Designing a minibinder against a bacterial DUF2199 domain-containing protein

The surface that the binder covers on this bacterial DUF2199 domain-containing protein combines an acidic loop with a neighbouring patch of aromatic and aliphatic side chains. The 79-residue minibinder meets it with a helix and a β-sheet.

Target sequence: MSRRWQCGTCGEWHGDLPLCFGWDAPAQWSILSDAERRNSELADSACVIETANETSFYVRGHIEIPIRDYAEPFIWSVWASLSEMSFEHAMEHWNTEGREADEPYFGWLCSSLPVYPDTMFLKTGVQSMPVGLVPLITLEPTDHPLAVDQRSGVDIEQVQSWAERLLHD

Starting binder sequence: MLELLSELKAMMLRRASPAAALIIKMEFDTLMNAIRRGVLDPRDVSVEYDGDTVRIRVGDREISFEYSREEERVFIRAR

Structure prediction before any mutation:
């Protein structure tokens, strides 16, 4: 059953509550010069950035936030950096059945989520999921509010608050 | 469709840097695997190519692979 909700910012009733927000590229992409961008690669779920000083590697993944008393989680579709070795392994196995049994990669969160205090470079595990799904990103279990929310879940009212802020940015 | 995608994959791989090649392999193999498994109808895939450029559209999403003769490399962009 569709859920209508009243926006606290504009006062209007909105349609179905969005359960996924995401970014098209790692945060590092937006600050590249035109020349650096031309030397770099961006696909839907993989990114390689080449600057004068370094080459860096990123994959898209999902941070799932449980919603208490609700059938579906909220999803942040975000980017994590990986080592060259991990990125190569991930790309080589992207379409390999059974990859979800692999050990998680270590990664740094490279998306800035405006509803939280500074999320850049939070430590993550990047777990391959069955073929057809992007990796699952699990934050190191610190007291950072994003990590707490991932472990403990949020109420649906919190998701409504996020949607209001993100839709009116 | 699968035969065309395989030929275009090979063409782009011959021209790509090692890093770009990883992404090219992943992107083409994902498409081809989805078609083989019946998850993606090949009639919903639009492929345009004109020598140096391959553009693939599925729904509202597009990915392009462009060989630059000047820079002697393949550029990858998703939209």
């Amino acid at each position: 059953m569709s859920r209508r909700w009243q926006c606290g910012t504009c006062g209007e009733w909105h349609g179905d509550l969005p359960l996924c927000f995401g970014w098209d590229a790692p945060a590092q992409w937006s600050i590249l010069s035109d020349a650096e961008r031309r030397n770099s690669e961006l696909a839907d779920s993989a990114c390689v950035i080449e600057t004068a000083n370094e080459t860096s590697f990123y994959v898209r993944g999902h941070i799932e936030i449980p919603i208490r008393d609700y059938a579906e989680p909220f999803i942040w579709s975000v980017w994590a950096s990986l080592s060259e070795m991990s990125f190569e392994h991930a790309m080589e196995h992207w379409n390999t059945e059974g990859r979800e049994a692999d050990e998680p990669y270590f990664g740094w969160l490279c998306s800035s989520l405006p509803v939280y205090p500074d999320t850049m470079f939070l430590k993550t595990g990047v777990q391959s999921m069955p073929v057809g799904l992007v990796p699952l990103i699990t934050l190191e279990p610190t007291d950072h509010p994003l990590a707490v929310d991932q472990r403990s879940g949020v109420d649906i009212e919190q998701v409504q608050s996020w949607a209001e802020r993100l839709l009116h940015d | 469709m699968l035969e065309l995608l395989s030929e275009l994959k090979a063409m782009m791989l011959r021209r790509a840097s090692p890093a770009a090649a990883l992404i090219i392999k992943m992107e083409f193999d994902t498409l081809m695997n989805a078609i083989r498994r019946g998850v993606l109808d090949p009639r919903d895939v639009s492929v345009e190519y004109d020598g140096d450029t391959v553009r693939i559209r599925v729904g509202d999403r597009e990915i392009s692979f462009e060989y630059s003769r000047e820079e002697e490399r393949v550029f990858i962009r998703a939209r």

The binder's second helix lies against target Ala46, Phe87, Met91 and Trp94, while its fourth strand runs along the target from Arg37 to Asp44, pairing backbone to backbone with Leu42. Each step makes substitutions in the incumbent, the best design so far, and is compared with it. All structures and effects here come from computation, not from experiment.

In step 1, carrying A19I+E27Y, the complex appears more stable than the starting one in the prediction. Both positions lie in the second helix. Ala19 only grazes target Val48 and Glu50, whereas the larger, hydrophobic Ile19 packs against target Val48 and Phe57. Tyr27 gives up the glutamate's packing on target Ala43 and merely brushes Asp44. Both substitutions are carried forward.

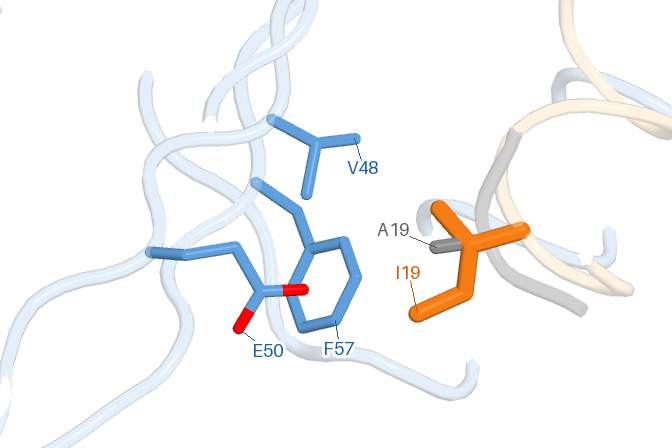
A19I near target Val48, Glu50 and Phe57, with the old side chain gray, the new one orange and target residues blue. Only one of the repeated predictions is pictured each time, with dashes for its possible hydrogen bonds; a bond that most other predictions lack is treated as absent in the text.

What Y27E produces in step 2 is essentially unaltered predicted binding. The restored glutamate rests on target Ala43 again. Since this variant differs from the start only at position 19, the earlier gain can be assigned to isoleucine, probably because it covers nonpolar surface beyond alanine's reach. The incumbent keeps Tyr27.

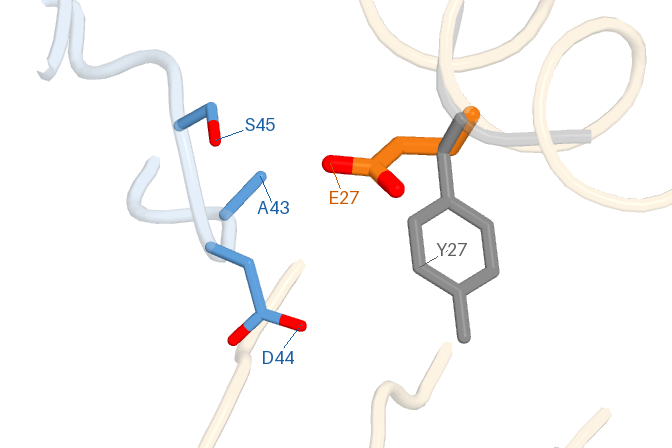
Y27E beside target Ala43, Asp44 and Ser45.

Should R61Y+R77M be made, as in step 3, recognition of the target is predicted to deteriorate sharply. On the third strand, Arg61 forms salt bridges with target Asp24 and Asp44; tyrosine instead packs on Asp44 and hydrogen-bonds to its backbone. On the fourth, Arg77 lies against target Trp29 and bonds to the backbone of target Arg37 and Ser40, contacts that methionine fails to keep. The loss cannot be divided between the substitutions, and neither is kept.

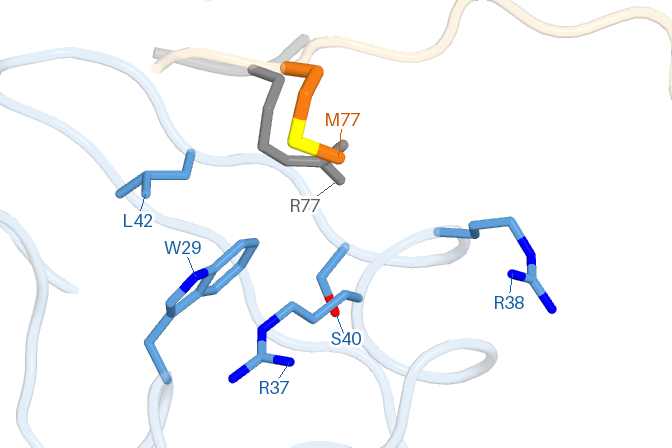
R77M with target Trp29, Arg37, Ser40 and Leu42.

Carrying F75H in step 4, the modelled complex appears more stable than the incumbent. Phe75, on the fourth strand, simply packs against target Arg38. Histidine hydrogen-bonds to that residue's backbone, and the binder's Ile76 gains packing on target Ala43. A compact polar ring seems to suit this polar stretch better than a purely hydrophobic one. His75 joins the incumbent.

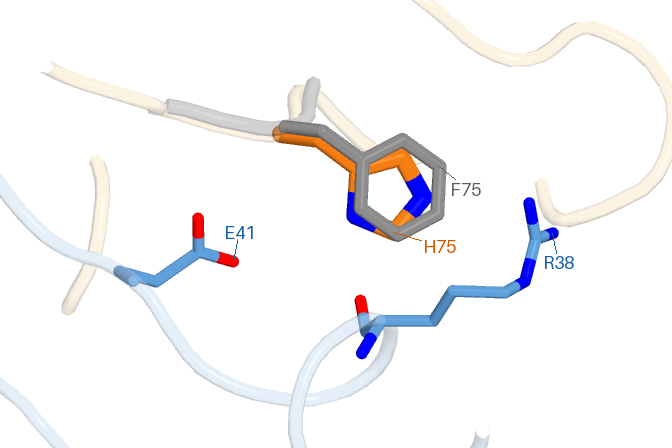
F75H next to target Arg38 and Glu41.

What I19L+M26V+A78I produces in step 5 is much weaker predicted binding. In the incumbent, Ile19 sits on target Val48 and Phe57, Met26 on target Met91 and Trp94, and Ala78 pairs with target Leu42. The variant cannot be placed reliably on the target, so there are no new contacts to explain the result, and it is dropped.

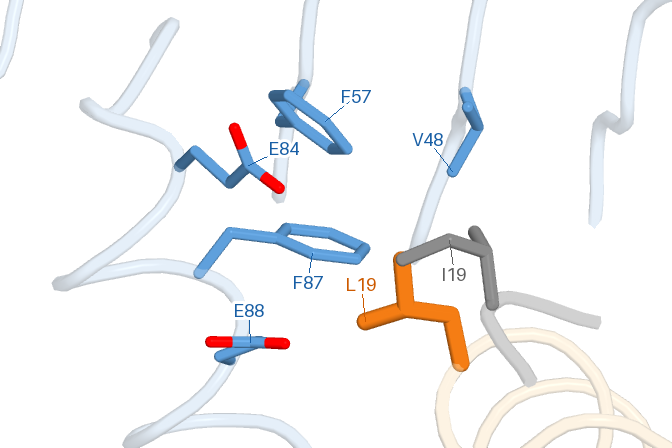
I19L among target Val48, Phe57 and Phe87.

Should H75Q+R77Q be made in step 6, predicted recognition deteriorates. Gln75 still bonds to the backbone of target Arg38 and adds that of Arg37. Gln77, however, only skims target Trp29, Arg37 and Ser40, and Ile76 leaves target Ala43. A looser fit of the strand may be responsible, although neither substitution is tested alone. The incumbent stands.

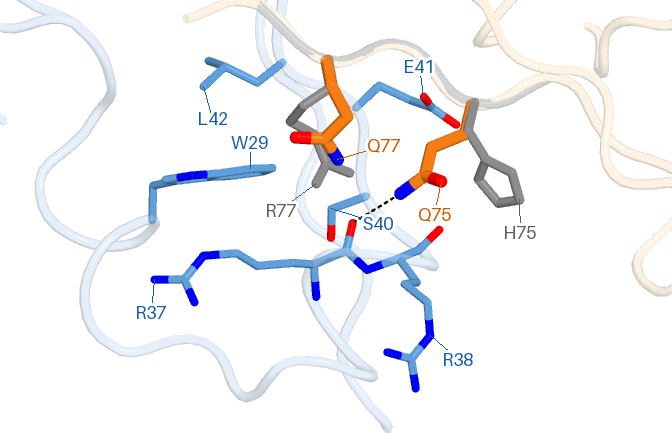
R77Q and H75Q with target Trp29, Arg37, Arg38 and Ser40.

Carrying S17R+Y27E+F65Y in step 7, the complex is computed to be more stable than the incumbent. Neither loop position 17 nor third-strand position 65 touches the target steadily, before or after. Glu27 now packs on target Ala43 and Asp44 and bonds to the backbone of Asp44 and Ser45, despite the nearby negative charge. Ile19 shifts from target Val48 to Phe87, and the binder's Arg37 gains a salt bridge with target Glu97. Y27E alone was neutral earlier, so the credit belongs to the combination, which is carried forward.

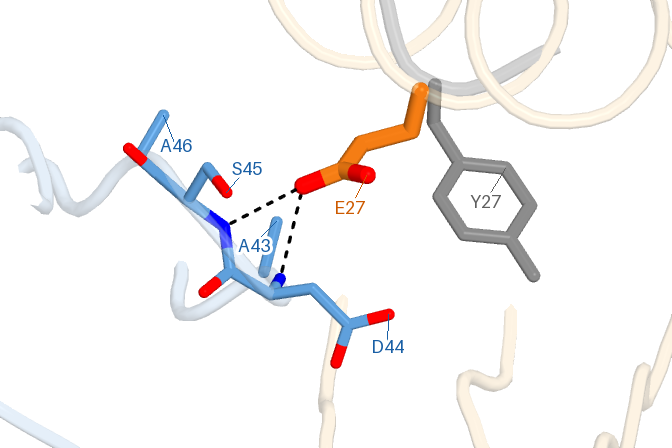
Y27E against target Ala43, Asp44, Ser45 and Ala46.

What V74A produces in step 8 is far weaker predicted binding. Valine and alanine alike scarcely reach target Glu41, so direct contact does not explain the loss. Valine favors β-structure and may brace the fourth strand within the binder's fold; consistent with an indirect effect, the distant Glu27 loses its bond to target Ser45. Val74 stays.

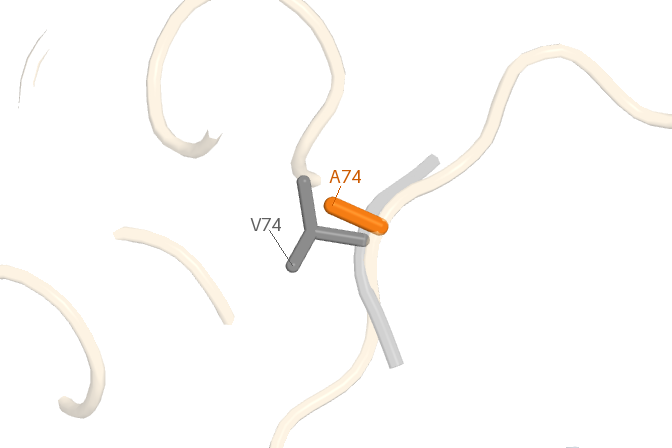
V74A, with no target residue close enough to be drawn.

Should E27L+A78V be made in step 9, recognition is expected to deteriorate. Leu27 keeps the packing on target Ala43, but its hydrocarbon side chain cannot hydrogen-bond to the loop. Val78 also touches Ala43, yet loses the backbone pairing with target Leu42 at the end of the strand. Either loss could matter, and the pair is discarded.

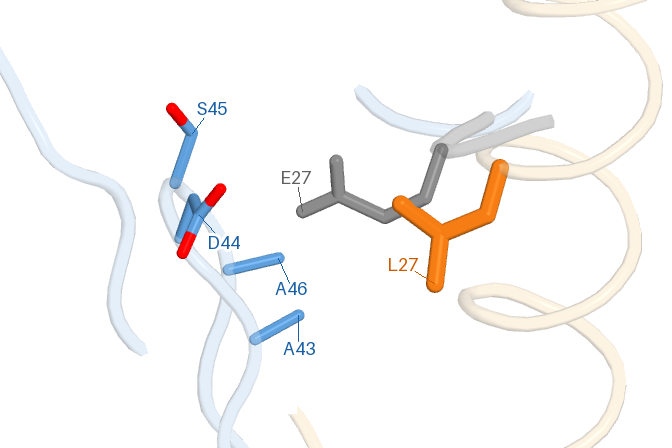
E27L beside target Ala43, Asp44 and Ser45.

Carrying E27Q+E71D in step 10, the predicted complex appears less stable than the incumbent. Gln27 removes the like-charge approach to target Asp44, but also loses the backbone bonds and only grazes target Ala43. In the loop before the fourth strand, Glu71 forms a salt bridge with target Arg38, which the shorter aspartate apparently cannot reach. Both glutamates are retained.

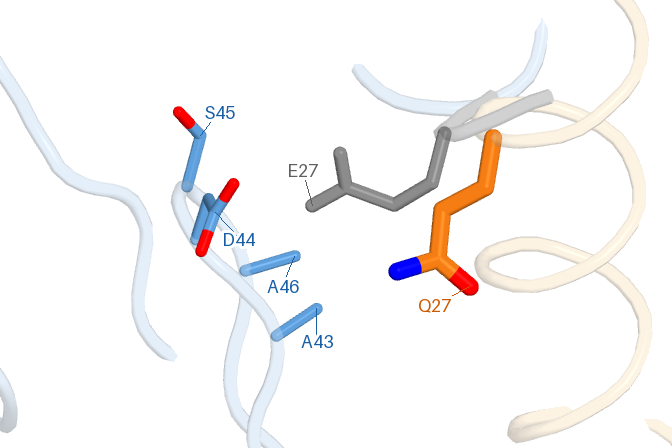
E27Q near target Ala43, Asp44 and Ser45.

What R77E produces in step 11 is about the same predicted binding. Glutamate loses arginine's bonds to the backbone of target Arg37 and Ser40, but still packs on Trp29, adds packing on Arg37 and pairs through its backbone with Leu42. Staying seated against the target thus seems to matter more here than positive charge. With nothing gained, Arg77 remains.

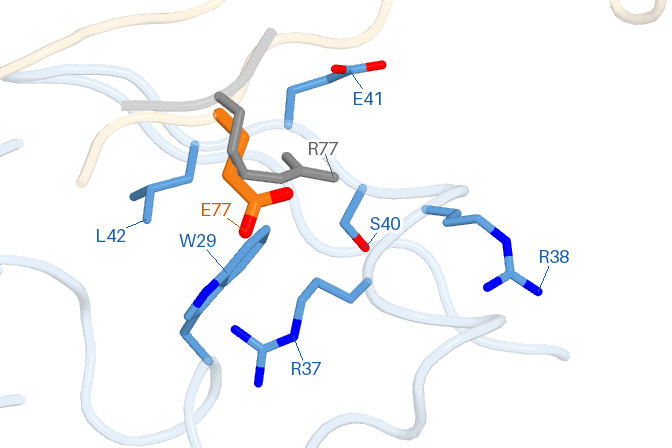
R77E with target Trp29, Arg37, Ser40 and Leu42.

Should D29Q+H75Y+I76V be made in step 12, modelled recognition deteriorates. In the second helix, Gln29 draws back from target Asn95, on which Asp29 packs. Tyr75 lies against target Arg38 without histidine's hydrogen bonds, which in the incumbent reach both backbone and side chain. The shorter Val76 preserves the strand pairing but no longer packs on target Glu41. These losses may add up, and none of the substitutions is adopted.

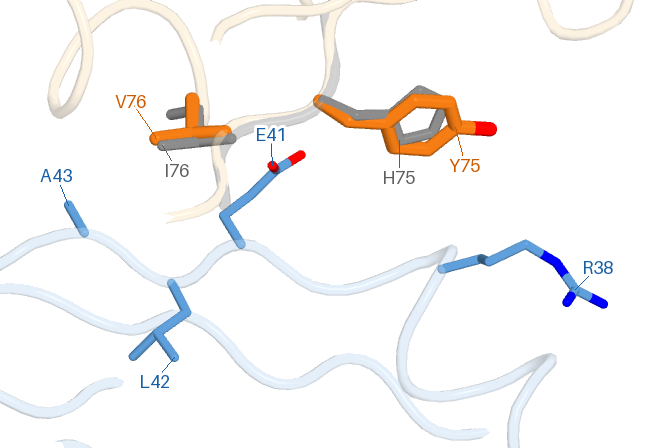
I76V and H75Y along target Arg38, Glu41, Leu42 and Ala43.

Carrying M26Y in step 13, the complex appears far less stable than the incumbent in the prediction. Like methionine, tyrosine packs on target Ser45, Met91 and Trp94, and it adds packing on Ala46 and hydrogen bonds to Ser45. However, its backbone bond to target Asn95 disappears, and neighbouring Glu27 loses its own bond to Ser45. The rigid ring probably crowds the site, so that added contacts come at the expense of fit. Met26 is kept.

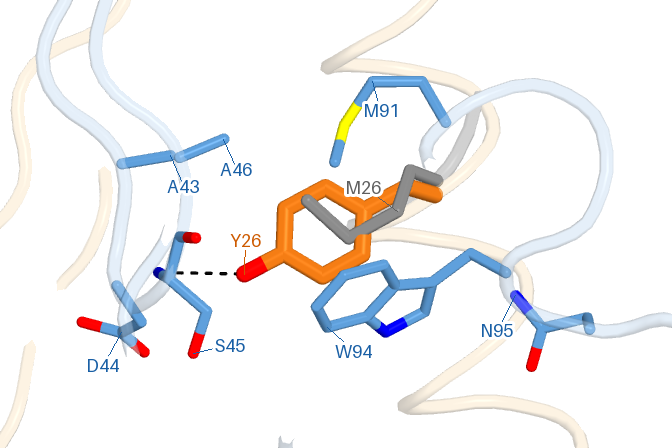
M26Y among target Ser45, Ala46, Met91, Trp94 and Asn95.

What R61N+S68W+R77K produces in step 14 is much weaker predicted binding. Trp68, on the third strand, packs against target Arg38, which serine hardly touches. Asn61 and Lys77 make no lasting contact with the target, and Ile19 comes away from target Phe57 and Phe87. Lysine preserves arginine's charge but not its seat on target Trp29. The disturbance is too widespread to pin on one substitution, and the incumbent stands.

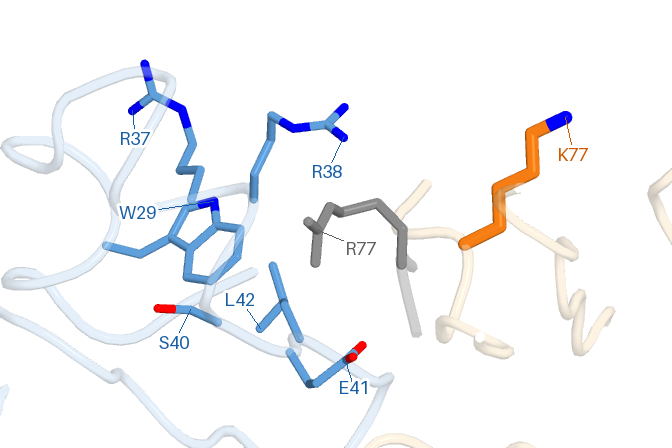
R77K with target Trp29, Arg37 and Ser40.

Should D29E be made in step 15, recognition is predicted to continue much as before. Glutamate packs on target Asn95 just as aspartate does, so the extra methylene group seems to be accommodated without benefit. Asp29 remains.

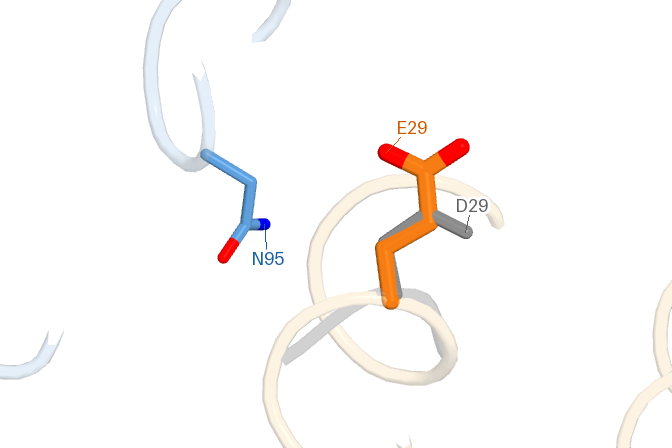
D29E beside target Asn95.

Carrying E7V+R61D in step 16, the modelled complex appears about as stable as the incumbent. Position 7, in the first helix, is away from the interface in both designs. Asp61 abandons the salt bridges to target Asp24 and Asp44, but also ends arginine's close approach to target Arg60. Attraction and repulsion may roughly cancel, and losing these bridges is unlikely by itself to explain steps 3 and 14. The incumbent is unchanged.

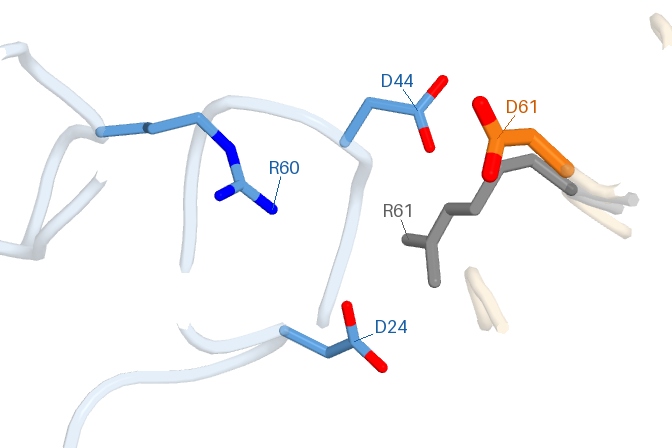
R61D near target Asp24, Asp44 and Arg60.

What M26A produces in step 17 is largely unaltered predicted binding. Alanine gives up the packing on target Ser45 and Met91, but still touches Trp94 and keeps the backbone bond to Asn95. Set beside M26Y, this suggests that the site tolerates empty space better than excess bulk. The incumbent retains methionine.

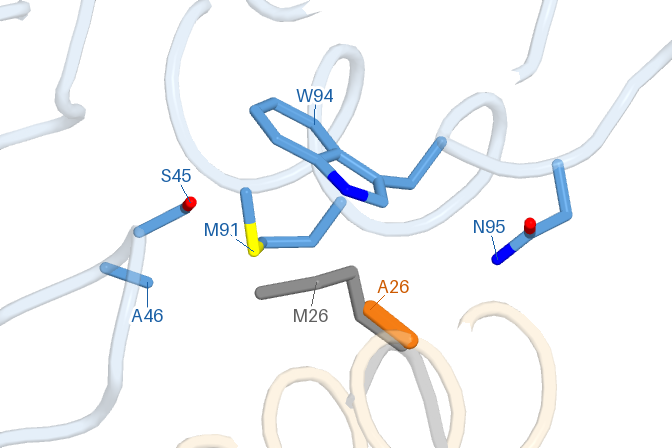
M26A with target Ser45, Met91, Trp94 and Asn95.

Should H75R+I76W be made in step 18, predicted recognition deteriorates sharply. Arg75 loses histidine's hold on target Arg38, where it would bring like charges together. Trp76 only skims target Leu42 and Ala43, and the backbone bonds that Ile76 makes to Glu41 and Leu42 are gone. These larger side chains plausibly push the strand off the loop, and both are rejected.

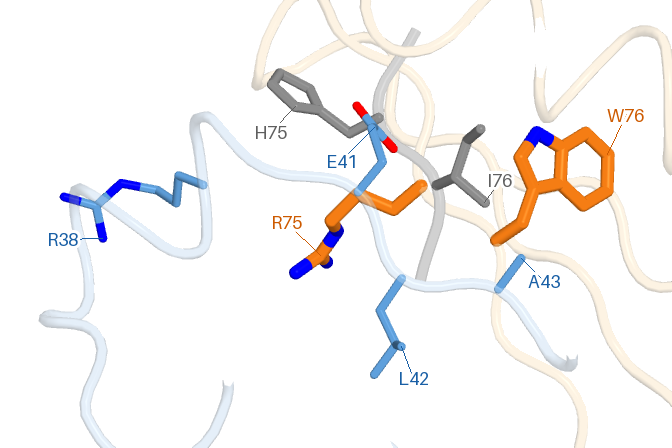
I76W and H75R along target Arg38, Glu41, Leu42 and Ala43.

The best design overall is that of step 7, which differs from the start by S17R+A19I+F65Y+F75H. It is predicted to bind far better than the starting design, with a confidently modelled interface.

Final binder sequence: MLELLSELKAMMLRRARPIAALIIKMEFDTLMNAIRRGVLDPRDVSVEYDGDTVRIRVGDREISYEYSREEERVHIRAR

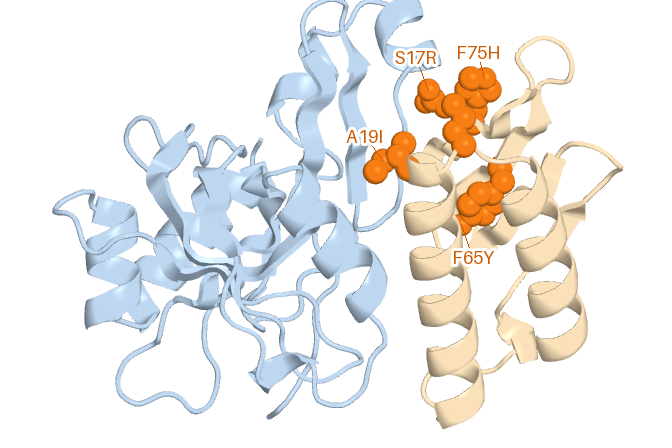
The whole final complex, with the target pale blue, the binder pale orange and the side chains that differ from the start as orange spheres.

Against this target, the predictions favor a helix seated on the hydrophobic patch and a strand paired closely with the loop. On the binder's helix, they favor isoleucine at 19 against target Phe57 and Phe87, with Leu22 and Ile23 packing alongside, and methionine or alanine at 26. Glu27 anchors the loop backbone in the best design, although its own contribution is unproven, and either acidic residue serves at 29. On the strand, they favor histidine at 75 to hydrogen-bond with target Arg38, valine at 74, apparently for support, and Ile76 and Ala78 to maintain pairing with target Leu42. Position 77 accepts arginine or glutamate, both of which pack on target Trp29, while the salt bridges from position 61 appear dispensable.

The clearest things to avoid are tyrosine at 26 and alanine at 74. On evidence from combined substitutions only, the predictions also disfavor larger side chains at 76 and 78, shortening Glu71, and any residue at 77 that loses its seat on target Trp29.